The target is a PRC-barrel domain protein from Actinoplanes.

Target sequence: MTEKAEDLGEPVAYLVLKDGVPVYAPSGDRIGTVEHVLADEPEDVFHGLLIRTSDGHRFAAGDQVAGLYENGAILTEPGERLTRPSPDLPEGRHAGALKRAWDWLVQPR

Starting minibinder sequence: QPRPGETRRERRRRRLKRRAQRSLRAYLRFIRENEDNGGKANAVAIARRQAEALIRLLRELDQ

Modelled complex:
Amino acid sequence: MTEKAEDLGEPVAYLVLKDGVPVYAPSGDRIGTVEHVLADEPEDVFHGLLIRTSDGHRFAAGDQVAGLYENGAILTEPGERLTRPSPDLPEGRHAGALKRAWDWLVQPR
Amino acid sequence: QPRPGETRRERRRRRLKRRAQRSLRAYLRFIRENEDNGGKANAVAIARRQAEALIRLLRELDQ
Repeated sequence: MTEKAEDLGEPVAYLVLKDGVPVYAPSGDRIGTVEHVLADEPEDVFHGLLIRTSDGHRFAAGDQVAGLYENGAILTEPGERLTRPSPDLPEGRHAGALKRAWDWLVQPR
Repeated sequence: QPRPGETRRERRRRRLKRRAQRSLRAYLRFIRENEDNGGKANAVAIARRQAEALIRLLRELDQ
């Protein structure tokens, strides 16, 4: 872990968060990078971040994102506590967003 | 809906403004409905930060 969550710039809305910015745990440790911002365009609801990490993808729901900045994102918990997107539909408050994360990942581009 | 004489960049800017306004209203509604719910204190704090960022974005889009 070579970078800390310092000098991330000004807070930004999810609508203008750049793809590829680094993602940090509350400790300042780097978790990975933002691969995709998950939002419901018709409702303009922020669902969360799809994060590319060294051991696969993880999903941070909107209430697991402590802040979004010009140059990065900070989560409320460490990366290993985050859920992995899966074809198996989980239950709970984040199930719909996790399904959307999985669907985005597997769609042809 | 496209407007006469509007460039592609201007259209994107207008759409972004509309999305930011809608999102801000949703966050403000969530905050209002949950600000006295201690079980949602973290979610409310996060929502307030996003609302502030959306207000700032809207100010920039009006320049």

None of these binders was made or assayed, so every structure and every effect on binding described here is a prediction.

## Step 1: A53I

A53I, in the binder's second helix, was predicted to be deleterious relative to the starting design. Ala53 had rested against the target's loop residues Val12 and Ala13, whereas the isoleucine variant could not be placed on the target with confidence. The helix probably lay too close to this loop to accommodate a larger, branched side chain.

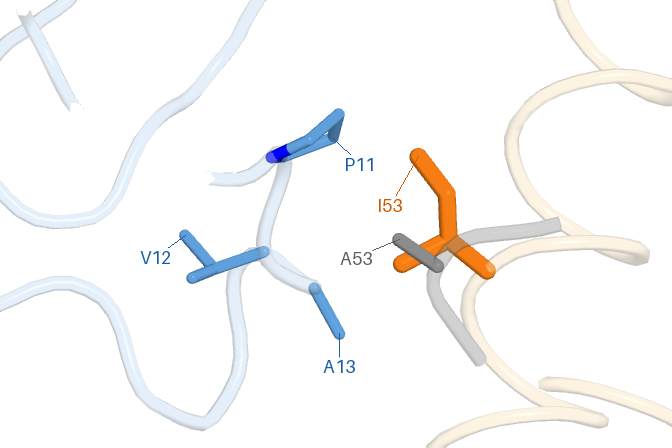
A53I beside target Pro11, Val12 and Ala13, with the old side chain in gray, the new one in orange and the target's residues in blue. Here and below, any dashes link polar atoms that lie close in one sampled model; a bond that most other predictions lack is treated as absent in the text.

## Step 2: R19I

In the first helix, R19I was predicted to be strongly deleterious. Arg19 had lain against the target's Leu15 and Asp44 and formed salt bridges with its Glu41 and Asp44. The variant had no reliable binding pose. Isoleucine offers nothing to a carboxylate, so leaving this acidic patch without a polar partner was a likely cause.

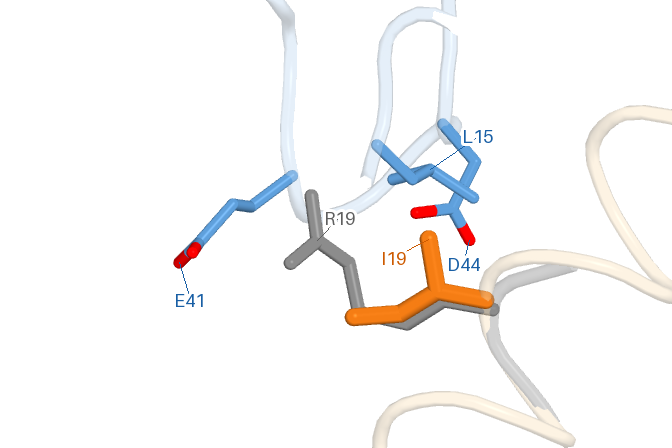
R19I laid onto the earlier design's pose, with target Leu15, Glu41 and Asp44.

## Step 3: S23K

A strongly deleterious effect was predicted for S23K, a turn further along the first helix. Ser23 had fitted against the target's Tyr14 and Asp44, hydrogen bonding to the tyrosine. With lysine, the binder's placement became uncertain. A positive charge might seem to suit Asp44, but the long side chain probably lacked room there.

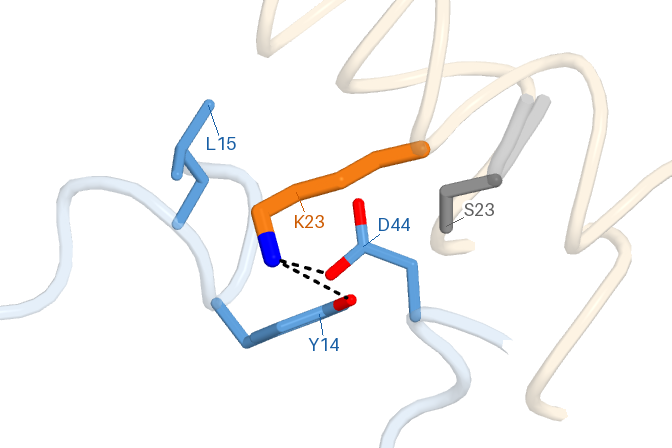
S23K with target Tyr14, Leu15 and Asp44.

## Step 4: R56Y

R56Y, in the second helix, was predicted to be strongly deleterious. Arg56 had donated a hydrogen bond to the backbone of the target's Pro11, and no dependable pose emerged with tyrosine. That bond may have mattered in the starting design, although the contacts alone did not establish why the penalty was so large.

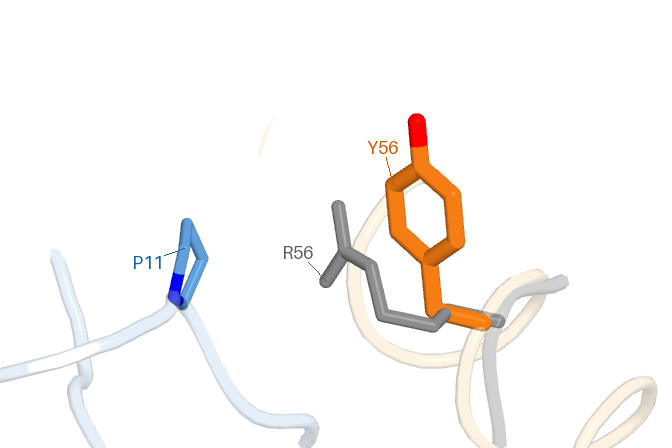
R56Y superimposed on the earlier design's pose, next to target Pro11.

## Step 5: R19Y

The prediction for R19Y was deleterious, and the starting design remained the best design so far. Where the binder's Arg19 had paired with the target's Glu41 and Asp44, tyrosine left the complex without a well-defined arrangement. Its hydroxyl can donate a hydrogen bond, but the bulky, uncharged ring may have been unable to aim it at either acid.

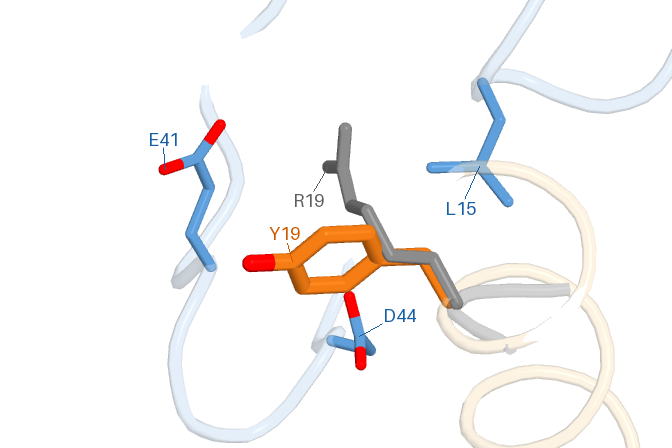
R19Y overlaid on the earlier design's pose, with target Leu15, Glu41 and Asp44.

## Step 6: I46F

I46F, in the second helix, was predicted to be strongly beneficial and was carried forward. Ile46 had touched the target's Asp63 and Val65; the new ring instead reached the target's own Phe46 and Leu68, both in strands. These hydrophobic partners probably suited a large aromatic side chain well.

Contacts also shifted along the first helix. The binder's Tyr27 gained contact with target Val45 and a hydrogen bond to the backbone of target Phe46, while the binder's Ser23 lost its hydrogen bond and packing with target Tyr14. Some of the benefit may therefore have come from a reseating of the binder.

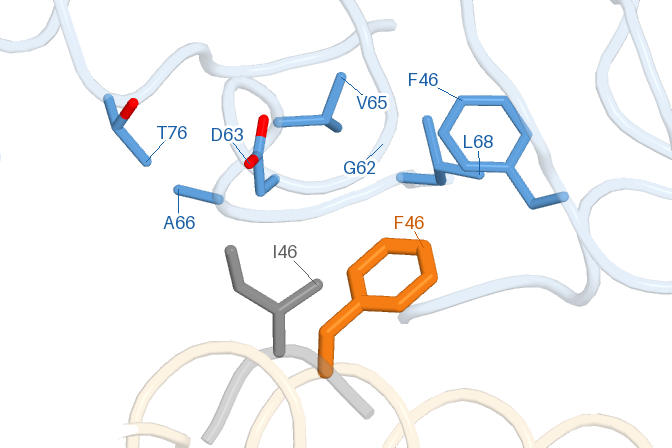
I46F among target Phe46, Gly62, Asp63, Val65, Ala66, Leu68 and Thr76.

## Step 7: A26H

Added to the I46F design, A26H was predicted to be beneficial, and the pair became the best design so far. In the first helix, Ala26 had only grazed the target's Glu43 and Val45. Histidine lay against Val45, while the binder's Tyr27 gave up its contact with that residue. The ring plausibly filled a gap that a methyl group could not span.

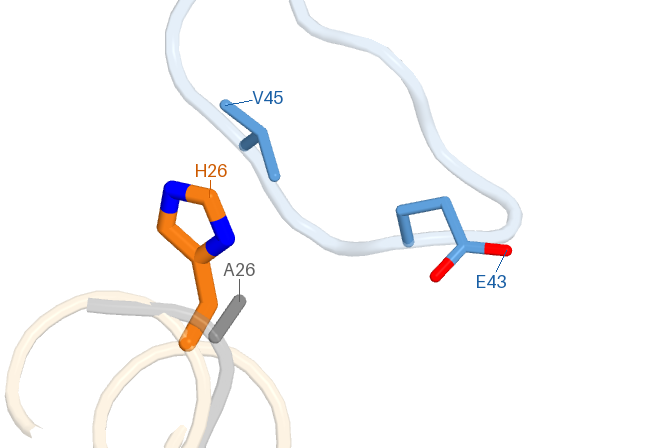
A26H with target Glu43 and Val45.

## Step 8: Q1G

Q1G was predicted to be neutral and was not kept. Neither glutamine nor glycine made a lasting contact with the target from the loop at the binder's N-terminus, so the mutation presumably had little to act on.

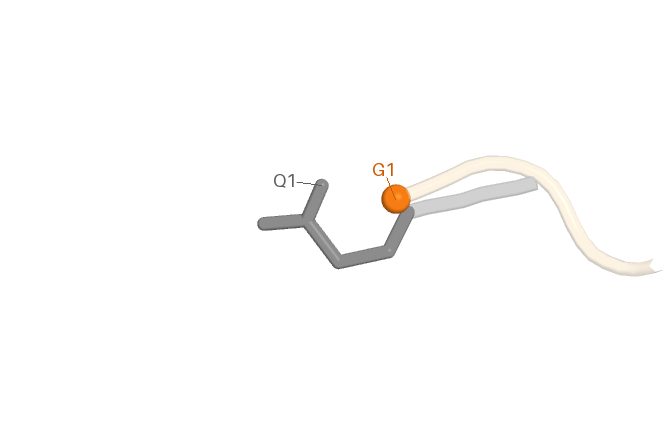
Q1G, with no target residue near enough to be drawn.

## Step 9: H26V

For H26V, the predicted effect was strongly deleterious, and histidine stayed. Valine touched the target's Val45 just as histidine had, so the contacts did not account for the loss. Its branching close to the backbone, which helices tolerate poorly, or a less favorable fit than the flat ring could have contributed.

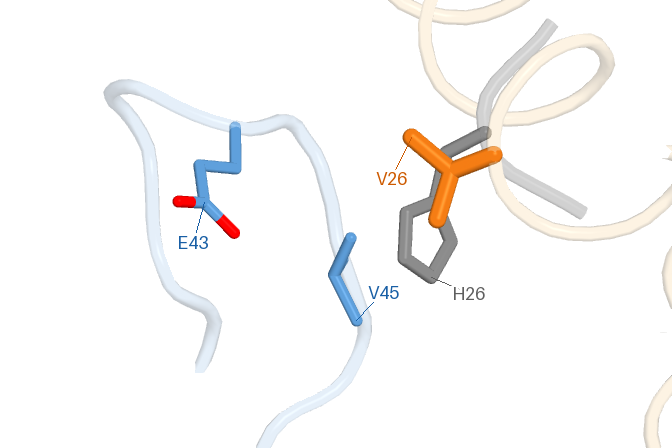
H26V with target Glu43 and Val45.

## Step 10: R22H

R22H, in the first helix, came out neutral in the prediction and was not adopted. Arg22 had contacted the target's Glu43 and Asp44, with a salt bridge to the latter. Histidine kept both neighbors and hydrogen bonded to Asp44, and the binder's Phe46 picked up contact with target Val65. A hydrogen bond appeared to serve about as well as an ion pair here.

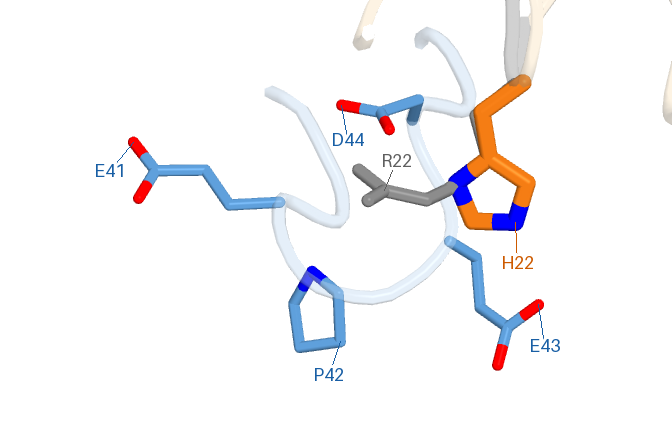
R22H alongside target Glu41, Pro42, Glu43 and Asp44.

## Step 11: R49H

R49H, in the second helix, was predicted to be beneficial and joined I46F and A26H in the best design so far. Arg49 had hydrogen bonded to the backbone of the target's Ala66. Histidine bonded to the backbone of target Leu68 instead and nestled against target Pro11, Gly67 and Tyr69. The compact ring probably helped by combining a polar contact with packing that the flexible arginine had not supplied.

Elsewhere, the binder's Leu16, Asn42 and Phe46 gained contacts with the target's Leu15, Asp63 and Val65, respectively.

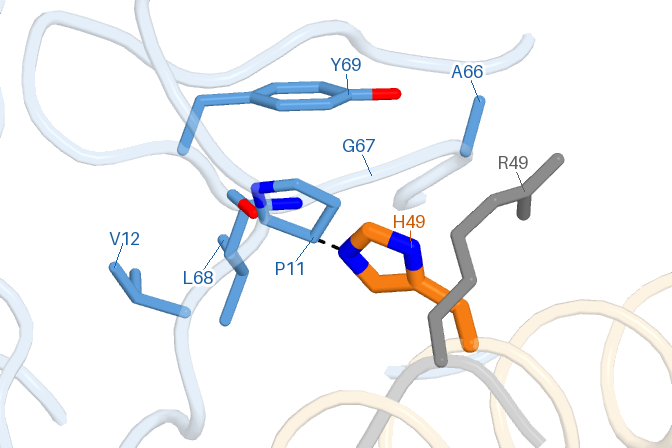
R49H among target Pro11, Val12, Ala66, Gly67, Leu68 and Tyr69.

## Step 12: R19F

R19F was predicted to be strongly deleterious against the best design so far. In that design, Arg19 still lay against the target's Leu15 and Asp44 and formed a salt bridge with Asp44. Phenylalanine gave no trustworthy pose. As with isoleucine, a purely nonpolar side chain beside the aspartate was the likely problem.

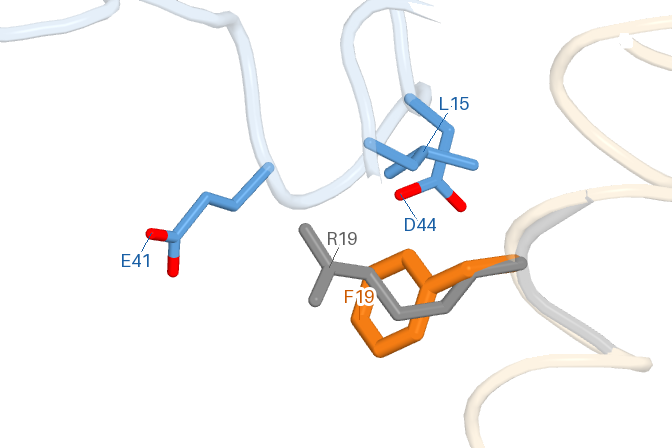
R19F laid onto the earlier design's pose, with target Leu15, Glu41 and Asp44.

## Step 13: R56L

A neutral result was predicted for R56L, and arginine was retained. By this stage, Arg56 only brushed the target's Pro11 and no longer had its original hydrogen bond. Leucine made no persistent target contact, though the binder's Phe46 gained one with target Gly62. The contrast with step 4 could reflect either the different side chain or the position's reduced role.

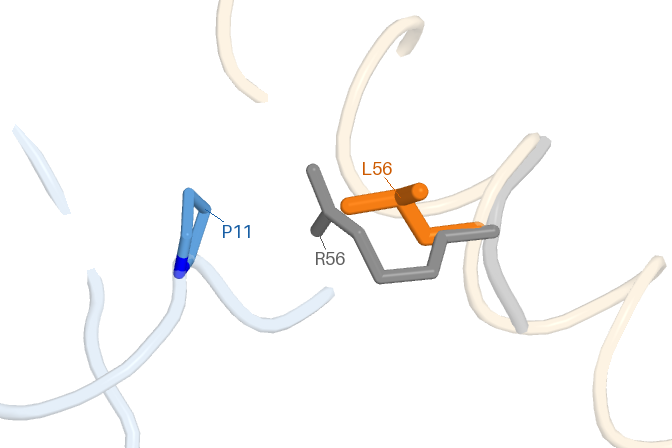
R56L near target Pro11.

## Step 14: L57N

L57N, near the end of the second helix, was predicted to be deleterious. Leu57 had packed against the target's Val16, whereas asparagine scarcely reached target Ala13 and Val16. The binder's Phe46 gained contact with target Gly62, but this apparently did not compensate. A polar amide was probably a poor cover for this hydrophobic stretch of loop.

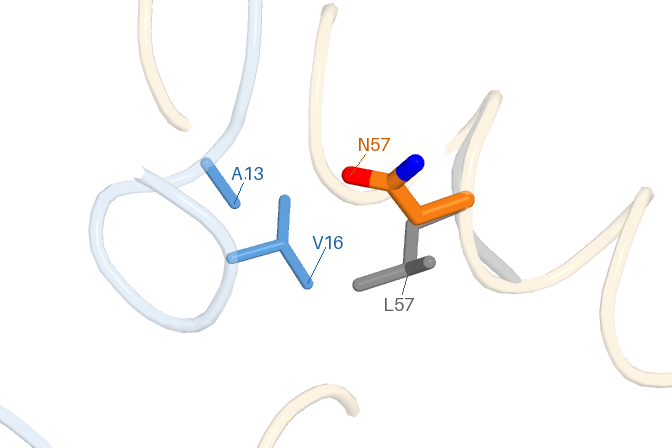
L57N with target Ala13 and Val16.

## Step 15: R19H

The predicted effect of R19H was neutral, so the best design so far kept Arg19. Histidine preserved the contacts with the target's Leu15 and Asp44 and replaced the salt bridge to Asp44 with a hydrogen bond, while the binder's Leu16 lost touch with target Leu15. Set beside isoleucine, tyrosine and phenylalanine, this suggested that the position needed a donor well placed for Asp44, and not necessarily a full positive charge.

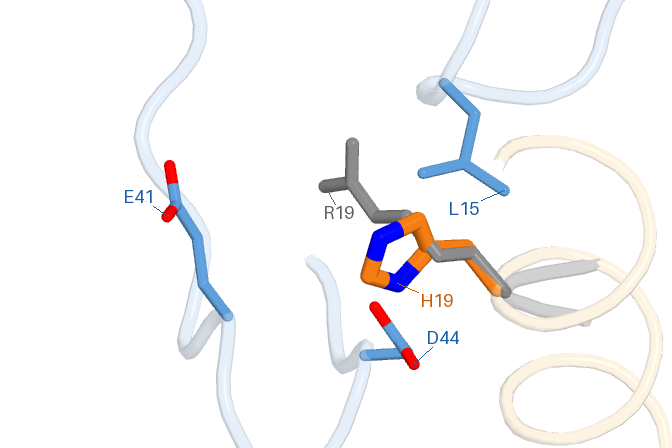
R19H with target Leu15, Glu41 and Asp44.

## Step 16: L54E

L54E, in the second helix, was predicted to be deleterious. Glutamate contacted the target's Ala13 as leucine had, and the binder's Phe46 gained target Gly62. However, the binder's Ser23 lost both its packing against target Asp44 and its hydrogen bond to that residue's backbone. A carboxylate in these nonpolar surroundings may have been costly and may have disturbed the seating of the first helix.

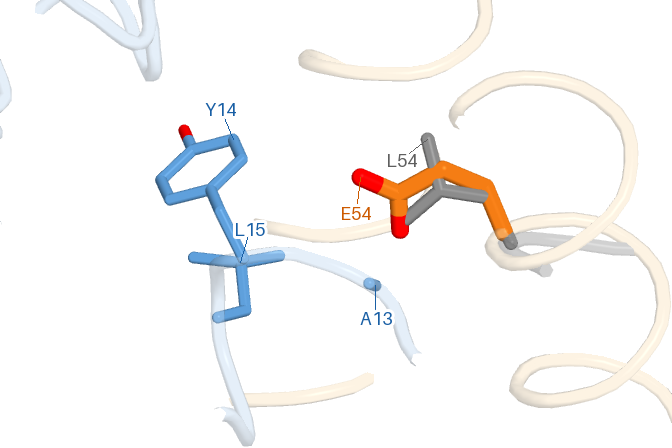
L54E with target Ala13, Tyr14 and Leu15.

## Step 17: R56F

R56F was predicted to be neutral and was not carried forward. Arg56 had been only marginally in touch with the target's Pro11, and phenylalanine formed no stable target contact. Since an aromatic ring was tolerated here, the penalty for tyrosine in step 4 may have depended on the starting design's pose or on the hydroxyl; these steps could not separate the two.

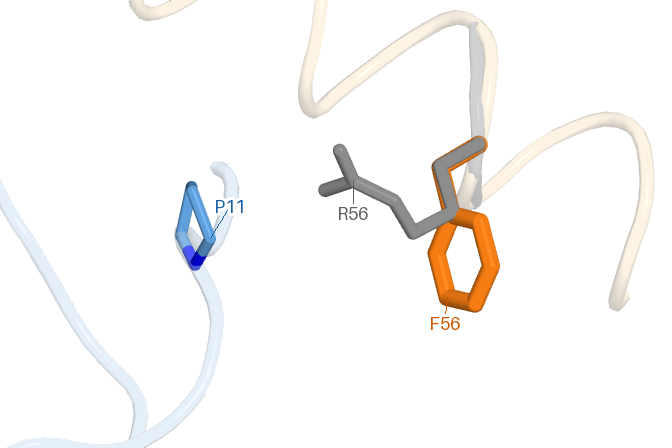
R56F near target Pro11.

## The resulting design

The best design overall carried A26H/I46F/R49H. It had a confidently modelled interface and was predicted to be a large improvement on the starting design.

Final sequence: QPRPGETRRERRRRRLKRRAQRSLRHYLRFIRENEDNGGKANAVAFARHQAEALIRLLRELDQ

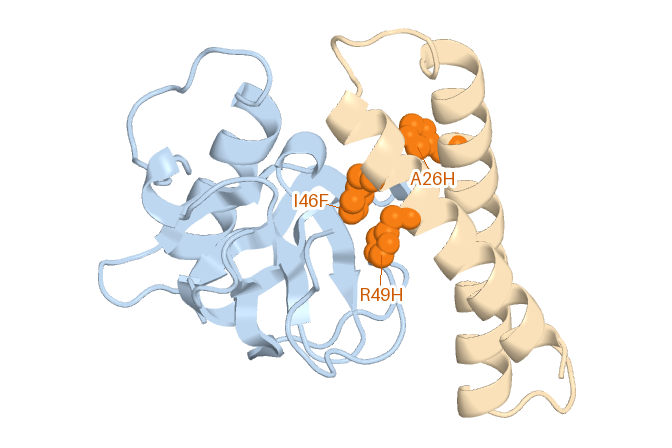
The whole final complex, with the target in pale blue, the binder in pale orange and the side chains that differ from the start as orange spheres.

## What the predictions favored

On the binder's second helix, the predictions favored an aromatic ring at position 46, where phenylalanine met the target's Phe46, Val65 and Leu68 and gave the largest gain. At 49 they favored histidine, which both packed and bonded to the backbone of target Leu68. Along the target's Val12 to Val16 loop, they preferred a small alanine at binder position 53 and hydrophobic leucines at 54 and 57. The binder's Gln50 hydrogen bonded to the backbone of target Val12 and Tyr14, but was never varied.

On the first helix, the predictions favored arginine or histidine at 19 and 22, each supplying a polar partner for target Asp44, along with a small serine at 23 and histidine at 26 against target Val45. The binder's Leu16, Tyr27 and Asn42 also contacted the target but went untested. Position 1 and, in the improved design, position 56 tolerated the substitutions tried.

The predictions argued against isoleucine, phenylalanine or tyrosine at 19, added bulk at 23 or 53, valine at 26, and a charged or polar replacement for the leucines at 54 and 57.